The target is HydE, a radical SAM maturase for the H-cluster of [FeFe] hydrogenase, from Spirochaetota: MIREAARYALARVKTRNHSSDSELRKALMLLLEISDPDETVLLCETACTVRNESSGARMAVRALVETSSLCNNDCYYCGLNRGNKKAHRYKLGREDIVCCAKDAFSHGIRTVVLQSGEDGTHAGEVADTIADIKKIGDIAVTLSFGERPRHEYALWKEAGADRYLLRIESTDPELYASMHRNRKLESRLECLDALQELGYQTGSGIMIGFPGQTAGHIADDLIFFTKRGFEMIGMGPFIPHPDTPFARAPSGSVRTTLNAIAAARLCMPNVWMPATTALGSMDKDWRPDALRSGANVLMPNFSPQEKRKLYSIYPGKRCIGERTALVQQECESIARAGGLTVDWSRADAPAFAVTLGKASSAGPA

The starting design is an 80-residue minibinder: MSEFLKEMINFTEIMEEAMDSGDEDAKEQSRLTYPVYKREGRKRIAAIDAAGEAGKTPAAKEEKRLIREQIRLQKKLAKR

Predicted starting complex, target first:
């Protein structure tokens, strides 16, 4: 049965430009808390309609390269935190990273995502690696190296970096501080500001269901994302790591995560949203369900096979046994299961696609 | 019992067990997280108070009592 309140909340989120923040927040909280099967279908189908009308029924592919398991951060929830003495540490060299990017390019993928903890790699070494990758061909480079000084972000942009992912995790200062030892939300916000000012296609995101997080927090985060105009938003369930204080905490709700993806799509019709690895790492592979809830990106792992298990941000990470040679078939299968077709292009954000296309007409788009 | 209260109770139990075993990260986490649960708990109580007759049921009164109890327990953990 579908409640009139659920229909009303859905309509309010779809017309967000005509809603006060208070009205939008209440509507988002209601959508996030949906558990009725009929209401779930209505929410997810509406989100998919919005996605298909705005961006088409297509799924972008980004090759993930986990460049290092080293991290100077002591975040309470992360298996790679500095204090975890059981973590096996590695760092890929420049040539290995370029090799991974060449491998992705040869499989038809036009974005590589370089991700690590805040490992202290010299900014010049990163810049050289970026420049080498850009020589392979028309390939976008996304970085995810955490908080770095603005001048390092600028150096990397000049070297050819296209995008940057920096998850905010929470816009509530107290909740943010409870998850990050000796870190302040203001510092993360300053980094996000710098990235947008420097012209990166900028992405952020949150975990769903970590201790202290409420539907109100998630709603506030979604409103923040909408106002900032990020081009990419990643959301996945919180998965407790056994070597952290949260070892006994329950995992975040898949239902709430899928509802958040759908709500985000309604708020941000044009945003790129991954079917996150964390969703693929639960009791089953929930990535097709995320695509059927409004997500439209897949991030297959292109790290060297022998290193994948060492990048253990949470237990049971999906992709450790994935075969790179079958990636095209697997992406197409997952996309089909989610009602989408694979888009093998760079799939830049719309505002950036016109600029980066260079030869495209000045027509609408 | 609301999902929020279940989460408060579970967090209190997890932190108490970890702190009893000498986990220094749990001590710091309790101090950092207590203000969050206190604020959200007080918001939940205020919402129940504002709910008219729905906020006056025995279940609603028990919810408020348990939230206040968890705030008190988490305060003690934060001060250990």
């Amino acid at each position: 049965m579908i409640r009139e309140a659920a229909r009303y909340a859905l309509a309010r989120v779809k017309t967000r430009n005509h809603s006060s923040d208070s009205e939008l927040r209440k509507a988002l909280m209601l959508l996030l808390e949906i558990s009725d099967p009929d209401e779930t279908v209505l929410l997810c189908e509406t989100a998919c309609t919005v996605r298909n009308e705005s961006s088409g029924a297509r799924m972008a592919v980004r090759a993930l390269v986990e460049t290092s398991s080293l991290c100077n951060n002591d975040c309470y929830y992360c298996g790679l935190n500095r204090g975890n003495k059981k973590a096996h540490r590695y760092k890929l060299g420049r040539e290995d990273i370029v090799c991974c990017a060449k491998d992705a390019f040869s499989h038809g993928i036009r974005t590589v995502v370089l991700q690590s903890g805040e490992d202290g790699t010299h900014a010049g070494e990163v810049a050289d690696t970026i420049a080498d990758i850009k020589k392979i061909g028309d390939i976008a480079v996304t970085l995810s190296f955490g908080e770095r000084p603005r001048h390092e972000y600028a150096l990397w942009k000049e070297a050819g970096a296209d995008r940057y992912l920096l998850r905010i995790e929470s816009t509530d200062p107290e909740l943010y501080a409870s998850m990050h030892r000796n870190r302040k939300l203001e510092s993360r916000l300053e980094c996000l500001d710098a990235l947008q000012e420097l012209g990166y296609q900028t992405g952020s995101g949150i975990m769903i269901g970590f201790p202290g997080q409420t539907a109100g927090h998630i709603a506030d985060d979604l409103i923040f994302f909408t106002k900032r105009g990020f081009e990419m938003i990643g959301m996945g369930p919180f998965i407790p790591h056994p070597d952290t204080p949260f070892a006994r905490a329950p995992s975040g709700s898949v239902r709430t995560t899928l509802n958040a993806i759908a709500a985000a799509r309604l708020c941000m019709p044009n945003v790129w949203m991954p079917a996150t690895t964390a969703l693929g790492s639960m009791d089953k592979d929930w990535r097709p369900d995320a695509l059927r809830s409004g997500a439209n990106v897949l991030m297959p792992n292109f790290s060297p096979q022998e290193k994948r298990k060492l990048y253990s941000i949470y237990p049971g990470k999906r992709c450790i046994g994935e075969r790179t040679a079958l990636v095209q078939q697997e992406c197409e299968s997952i996309a089909r299961a989610g009602g989408l077709t694979v888009d093998w292009s760079r799939a830049d954000a719309p505002a950036f696609a016109v600029t980066l296309g260079k030869a495209s007409s000045a027509g609408p788009a | 019992m609301s999902e929020f209260l279940k989460e408060m109770i579970n967090f209190t139990e997890i932190m108490e067990e970890a702190m009893d075993s000498g986990d220094e990260d749990a001590k710091e986490q309790s101090r950092l997280t207590y203000p969050v649960y206190k604020r959200e708990g007080r918001k939940r109580i205020a919402a129940i108070d504002a709910a008219g007759e729905a906020g006056k049921t025995p279940a609603a009164k028990e919810e408020k009592r348990l939230i206040r109890e968890q705030i008190r327990l988490q305060k003690k953990l934060a001060k250990r």

The site is formed mostly by target loops, around Y76, P211 to T214 and P245 to R248, with helical residues such as E174, L175, S178 and H217 alongside. The binder's first helix touches it through F4, F11 and I14. The second helix supplies most of the interface, from D25 to E40, including salt bridges from E28 to target R181 and from R39 to target D172 and E174.

Every structure and effect described here comes from computer prediction, with nothing measured. Each step mutates the working design, the best so far, and is compared with it.

A18→P ranks lower. Binder A18 has no consistent contact with the target, and with proline the complex can no longer be modelled reliably. Proline lacks a backbone amide hydrogen, so it probably disturbs the first helix. Alanine stays.

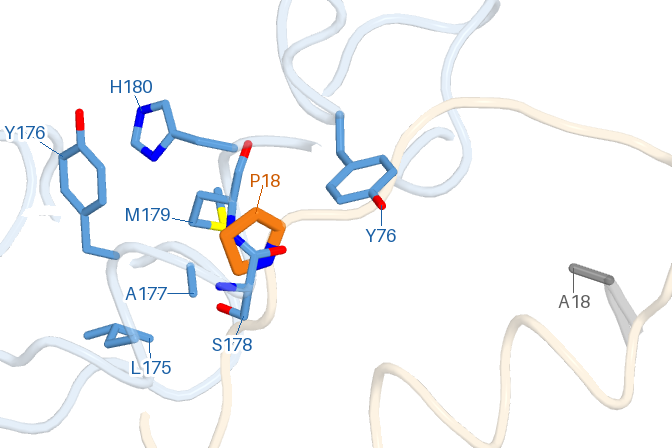
A18→P laid onto the earlier pose near target Y76 and L175 to H180, with the old side chain gray, the new one orange and target residues blue. In every panel, a dashed line is a polar contact in that particular model; only those that persist from model to model count as bonds in the text.

I14→V is predicted to be harmless. Valine, one carbon smaller, still rests against target R248, although binder F11 loses touch with target P211. With nothing gained in rank, the working design keeps isoleucine.

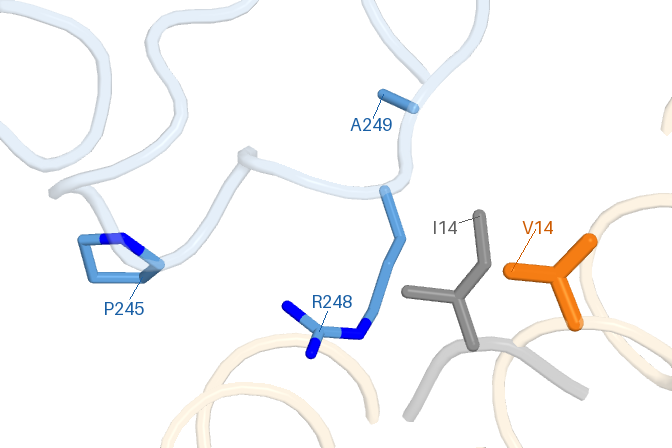
I14→V beside target P245, R248 and A249.

With F4→L, predicted affinity falls. The binder's phenylalanine lies against target T214, whereas the leucine variant yields no trustworthy binding arrangement. The broad aromatic ring may cover this spot better than a branched side chain, and F4 is retained.

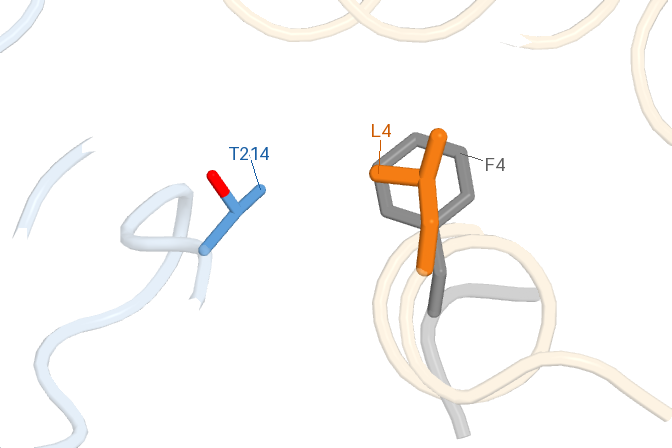
F4→L next to target T214.

S30→A ranks far higher. Neither side chain, in the binder's second helix, holds a contact with the target in this comparison. Nearby, binder A26 now meets target P245 and Q29 reaches Y76 and P245, while D25 leaves P245 and F11 leaves P211. Alanine favors a helix more than serine does, so it may help this stretch settle against the target. The mutation enters the working design.

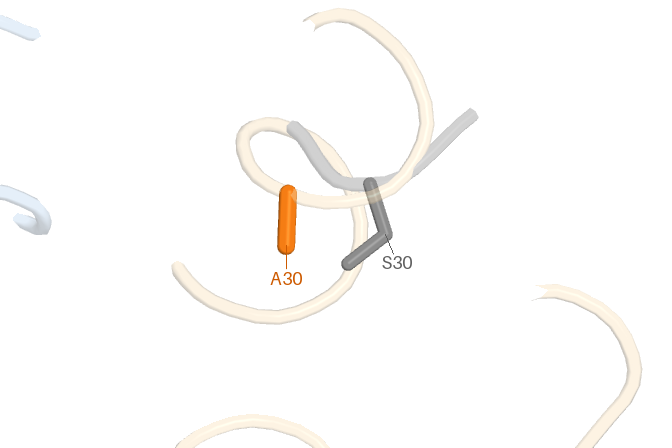
S30→A, with no target residue close enough to be drawn.

D23→N + P35→K + R44→A is predicted to be helpful. Binder positions 23, in a loop, and 44, in the second helix, stay clear of the target, and position 35 only grazes target E174 before and after. Binder F11 and T33 gain contact with target F246 and R39 lies closer against E174, while E28 slips off Y76. Removing a proline from a helix is a plausible benefit, but no mutation can be credited alone. All three are carried forward.

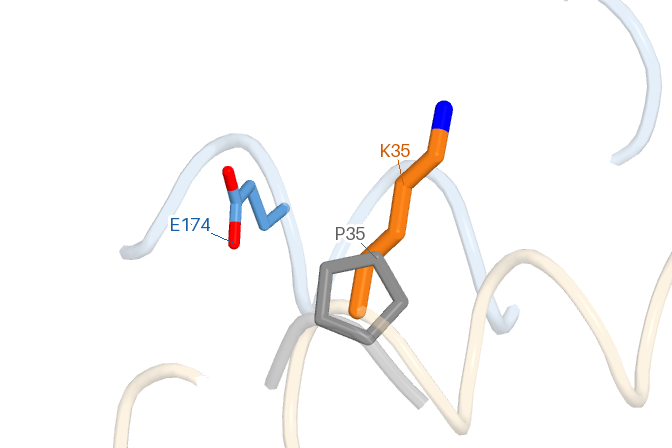
P35→K near target E174.

Predicted affinity drops sharply with E40→L. The binder's glutamate sits against target T214 and H217, and leucine keeps these neighbors and adds G212. Binder E7 gains a hydrogen bond to the G212 backbone, but R39 loses its hydrogen bond to H217 and T33 parts from P211. This polar spot seems to suit a carboxylate better than a hydrocarbon, and glutamate remains.

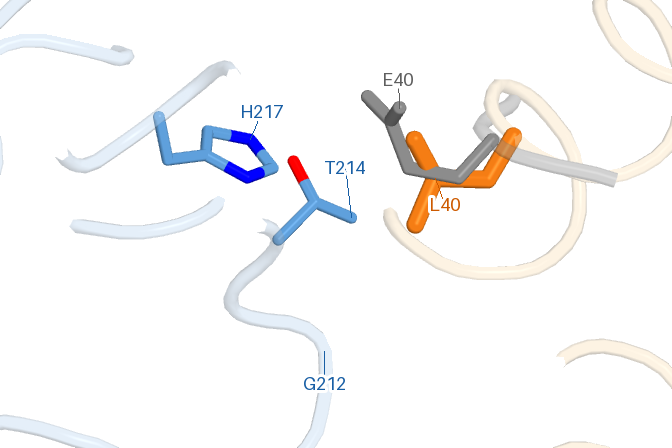
E40→L among target G212, T214 and H217.

E17→L leaves the ranking about where it was. Leucine in the first helix still leans on target R248 but cannot form glutamate's salt bridge, while binder F11 regains P211 and T33 loses F246. The charge pair appears dispensable, perhaps because nonpolar contact substitutes for it. The mutation is not adopted.

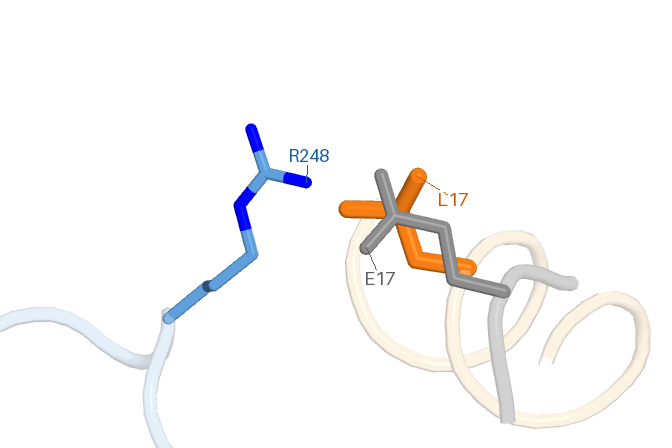
E17→L beside target R248.

Y34→F is predicted to be neutral. Neither ring at this second-helix position engages the target, so the missing hydroxyl has no interface role to lose. The working design keeps tyrosine.

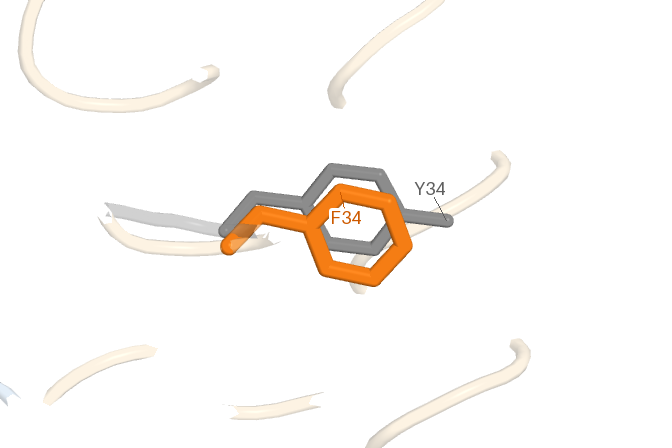
Y34→F, with no target residue within drawing range.

With E7→G, predicted affinity rises. The first-helix glutamate only brushes target Q213, and glycine makes no lasting contact. Binder N10 now meets target P250, while T33 loses F246. Removing the side chain may let the helix sit differently, but the contacts do not clearly explain the gain, and glycine usually weakens helices. G7 joins the working design.

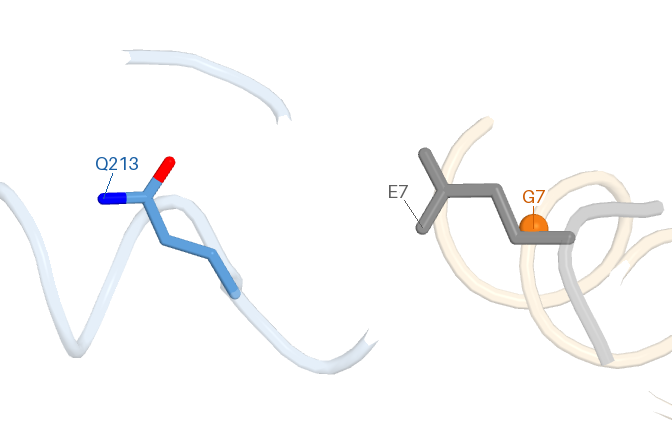
E7→G near target Q213.

E17→Q + L32→S + E40→Q ranks far lower. Binder Q17 touches target R248 without a salt bridge, S32 stays against S178 and adds a hydrogen bond to its backbone, and Q40 remains by T214 and H217. Binder A30 loses a contact it has acquired with F246, and the bond from R39 to H217 disappears. The earlier single mutations make position 40 a likelier cause than 17, but losing leucine's bulk could also matter. None of the three is kept.

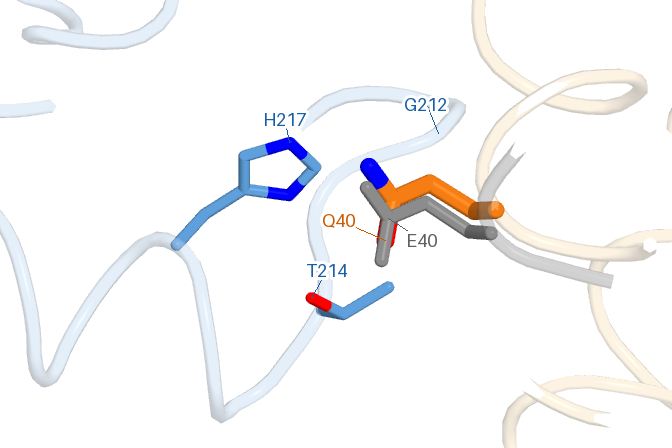
E40→Q, one of this step's mutations, with target G212, T214 and H217.

Y37→F is predicted to be harmless. The binder's ring still covers target P211 and G212, though the hydrogen bond to the G212 backbone goes with the hydroxyl. Elsewhere, T33 regains F246 and E28 loses its salt bridge to R181. The ring seems to matter more than the hydroxyl, but without an improvement tyrosine stays.

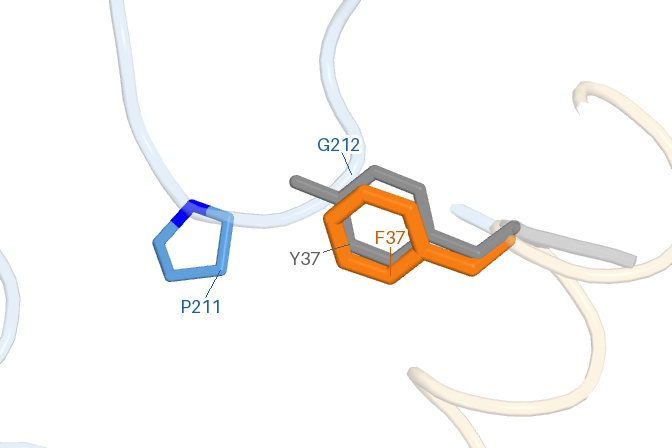
Y37→F against target P211 and G212.

Predicted affinity hardly moves with D25→E. In the working design, binder D25 forms a salt bridge with target R181, whereas the longer glutamate lies against Y76 and P245. The exchange appears roughly even, and aspartate is retained.

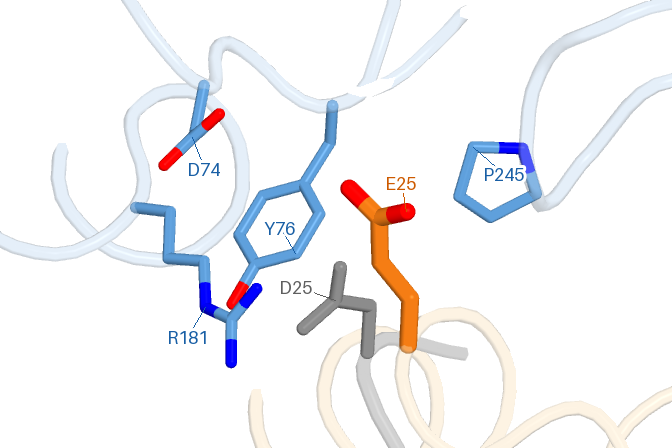
D25→E among target D74, Y76, R181 and P245.

E40→K is predicted to be very harmful. With the charge beside target T214 and H217 reversed, no dependable model of the complex emerges. Together with the leucine and glutamine variants, this suggests a preference for negative charge here, even though binder E40 shows no salt bridge. The mutation is discarded.

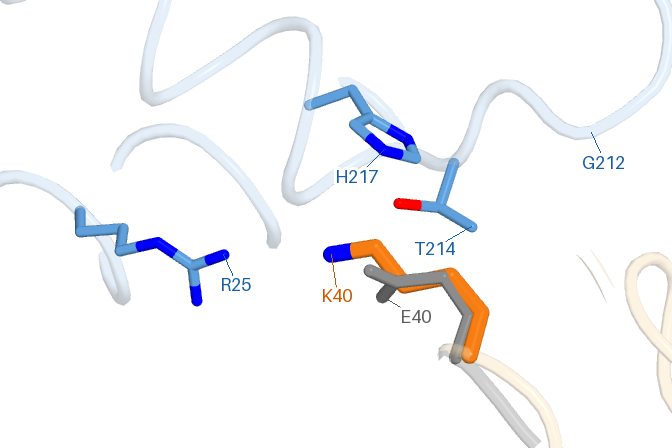
E40→K with target R25, G212, T214 and H217.

L32→P ranks lower. Proline still touches target S178, but binder Q29 and A30 both lose F246, with Q29 shifting to P245 and N10 gaining a hydrogen bond to the R248 backbone. A proline probably distorts the main binding helix, so leucine stays.

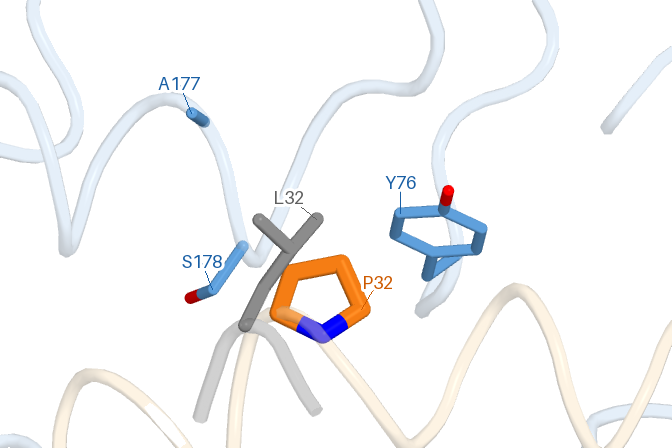
L32→P near target Y76, A177 and S178.

The best design carries E7→G + D23→N + S30→A + P35→K + R44→A, ranks far higher than the start and has a confidently predicted interface: MSEFLKGMINFTEIMEEAMDSGNEDAKEQARLTYKVYKREGRKAIAAIDAAGEAGKTPAAKEEKRLIREQIRLQKKLAKR

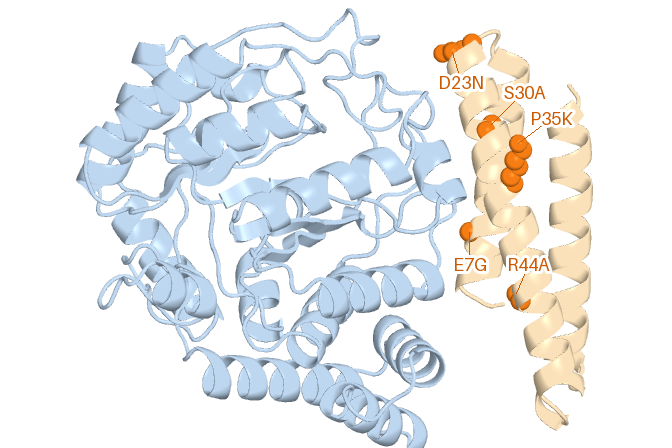
The final complex, with the target pale blue, the binder pale orange and the side chains that differ from the start as orange spheres.

For this target, the predictions favor two intact helices with a largely nonpolar center. Binder F11, I14, Q29 and A30 gather around target F246, while T33, V36 and an aromatic ring at 37 cover P211 and G212. Phenylalanine is preferred to leucine at 4, against T214, and leucine is the best residue tried at 32, against S178. At the edges, binder D25 and E28 pair with target R181, and R39 with D172 and E174. The clearest preference is for glutamate at 40, beside T214 and H217.

Positions 14, 17, 25, 34 and 37 tolerate the substitutions tried, and the predicted gains come from residues with little initial contact, notably through alanine at 30 and glycine at 7. The models argue against proline at 18 or 32 and against removing or reversing the charge at 40.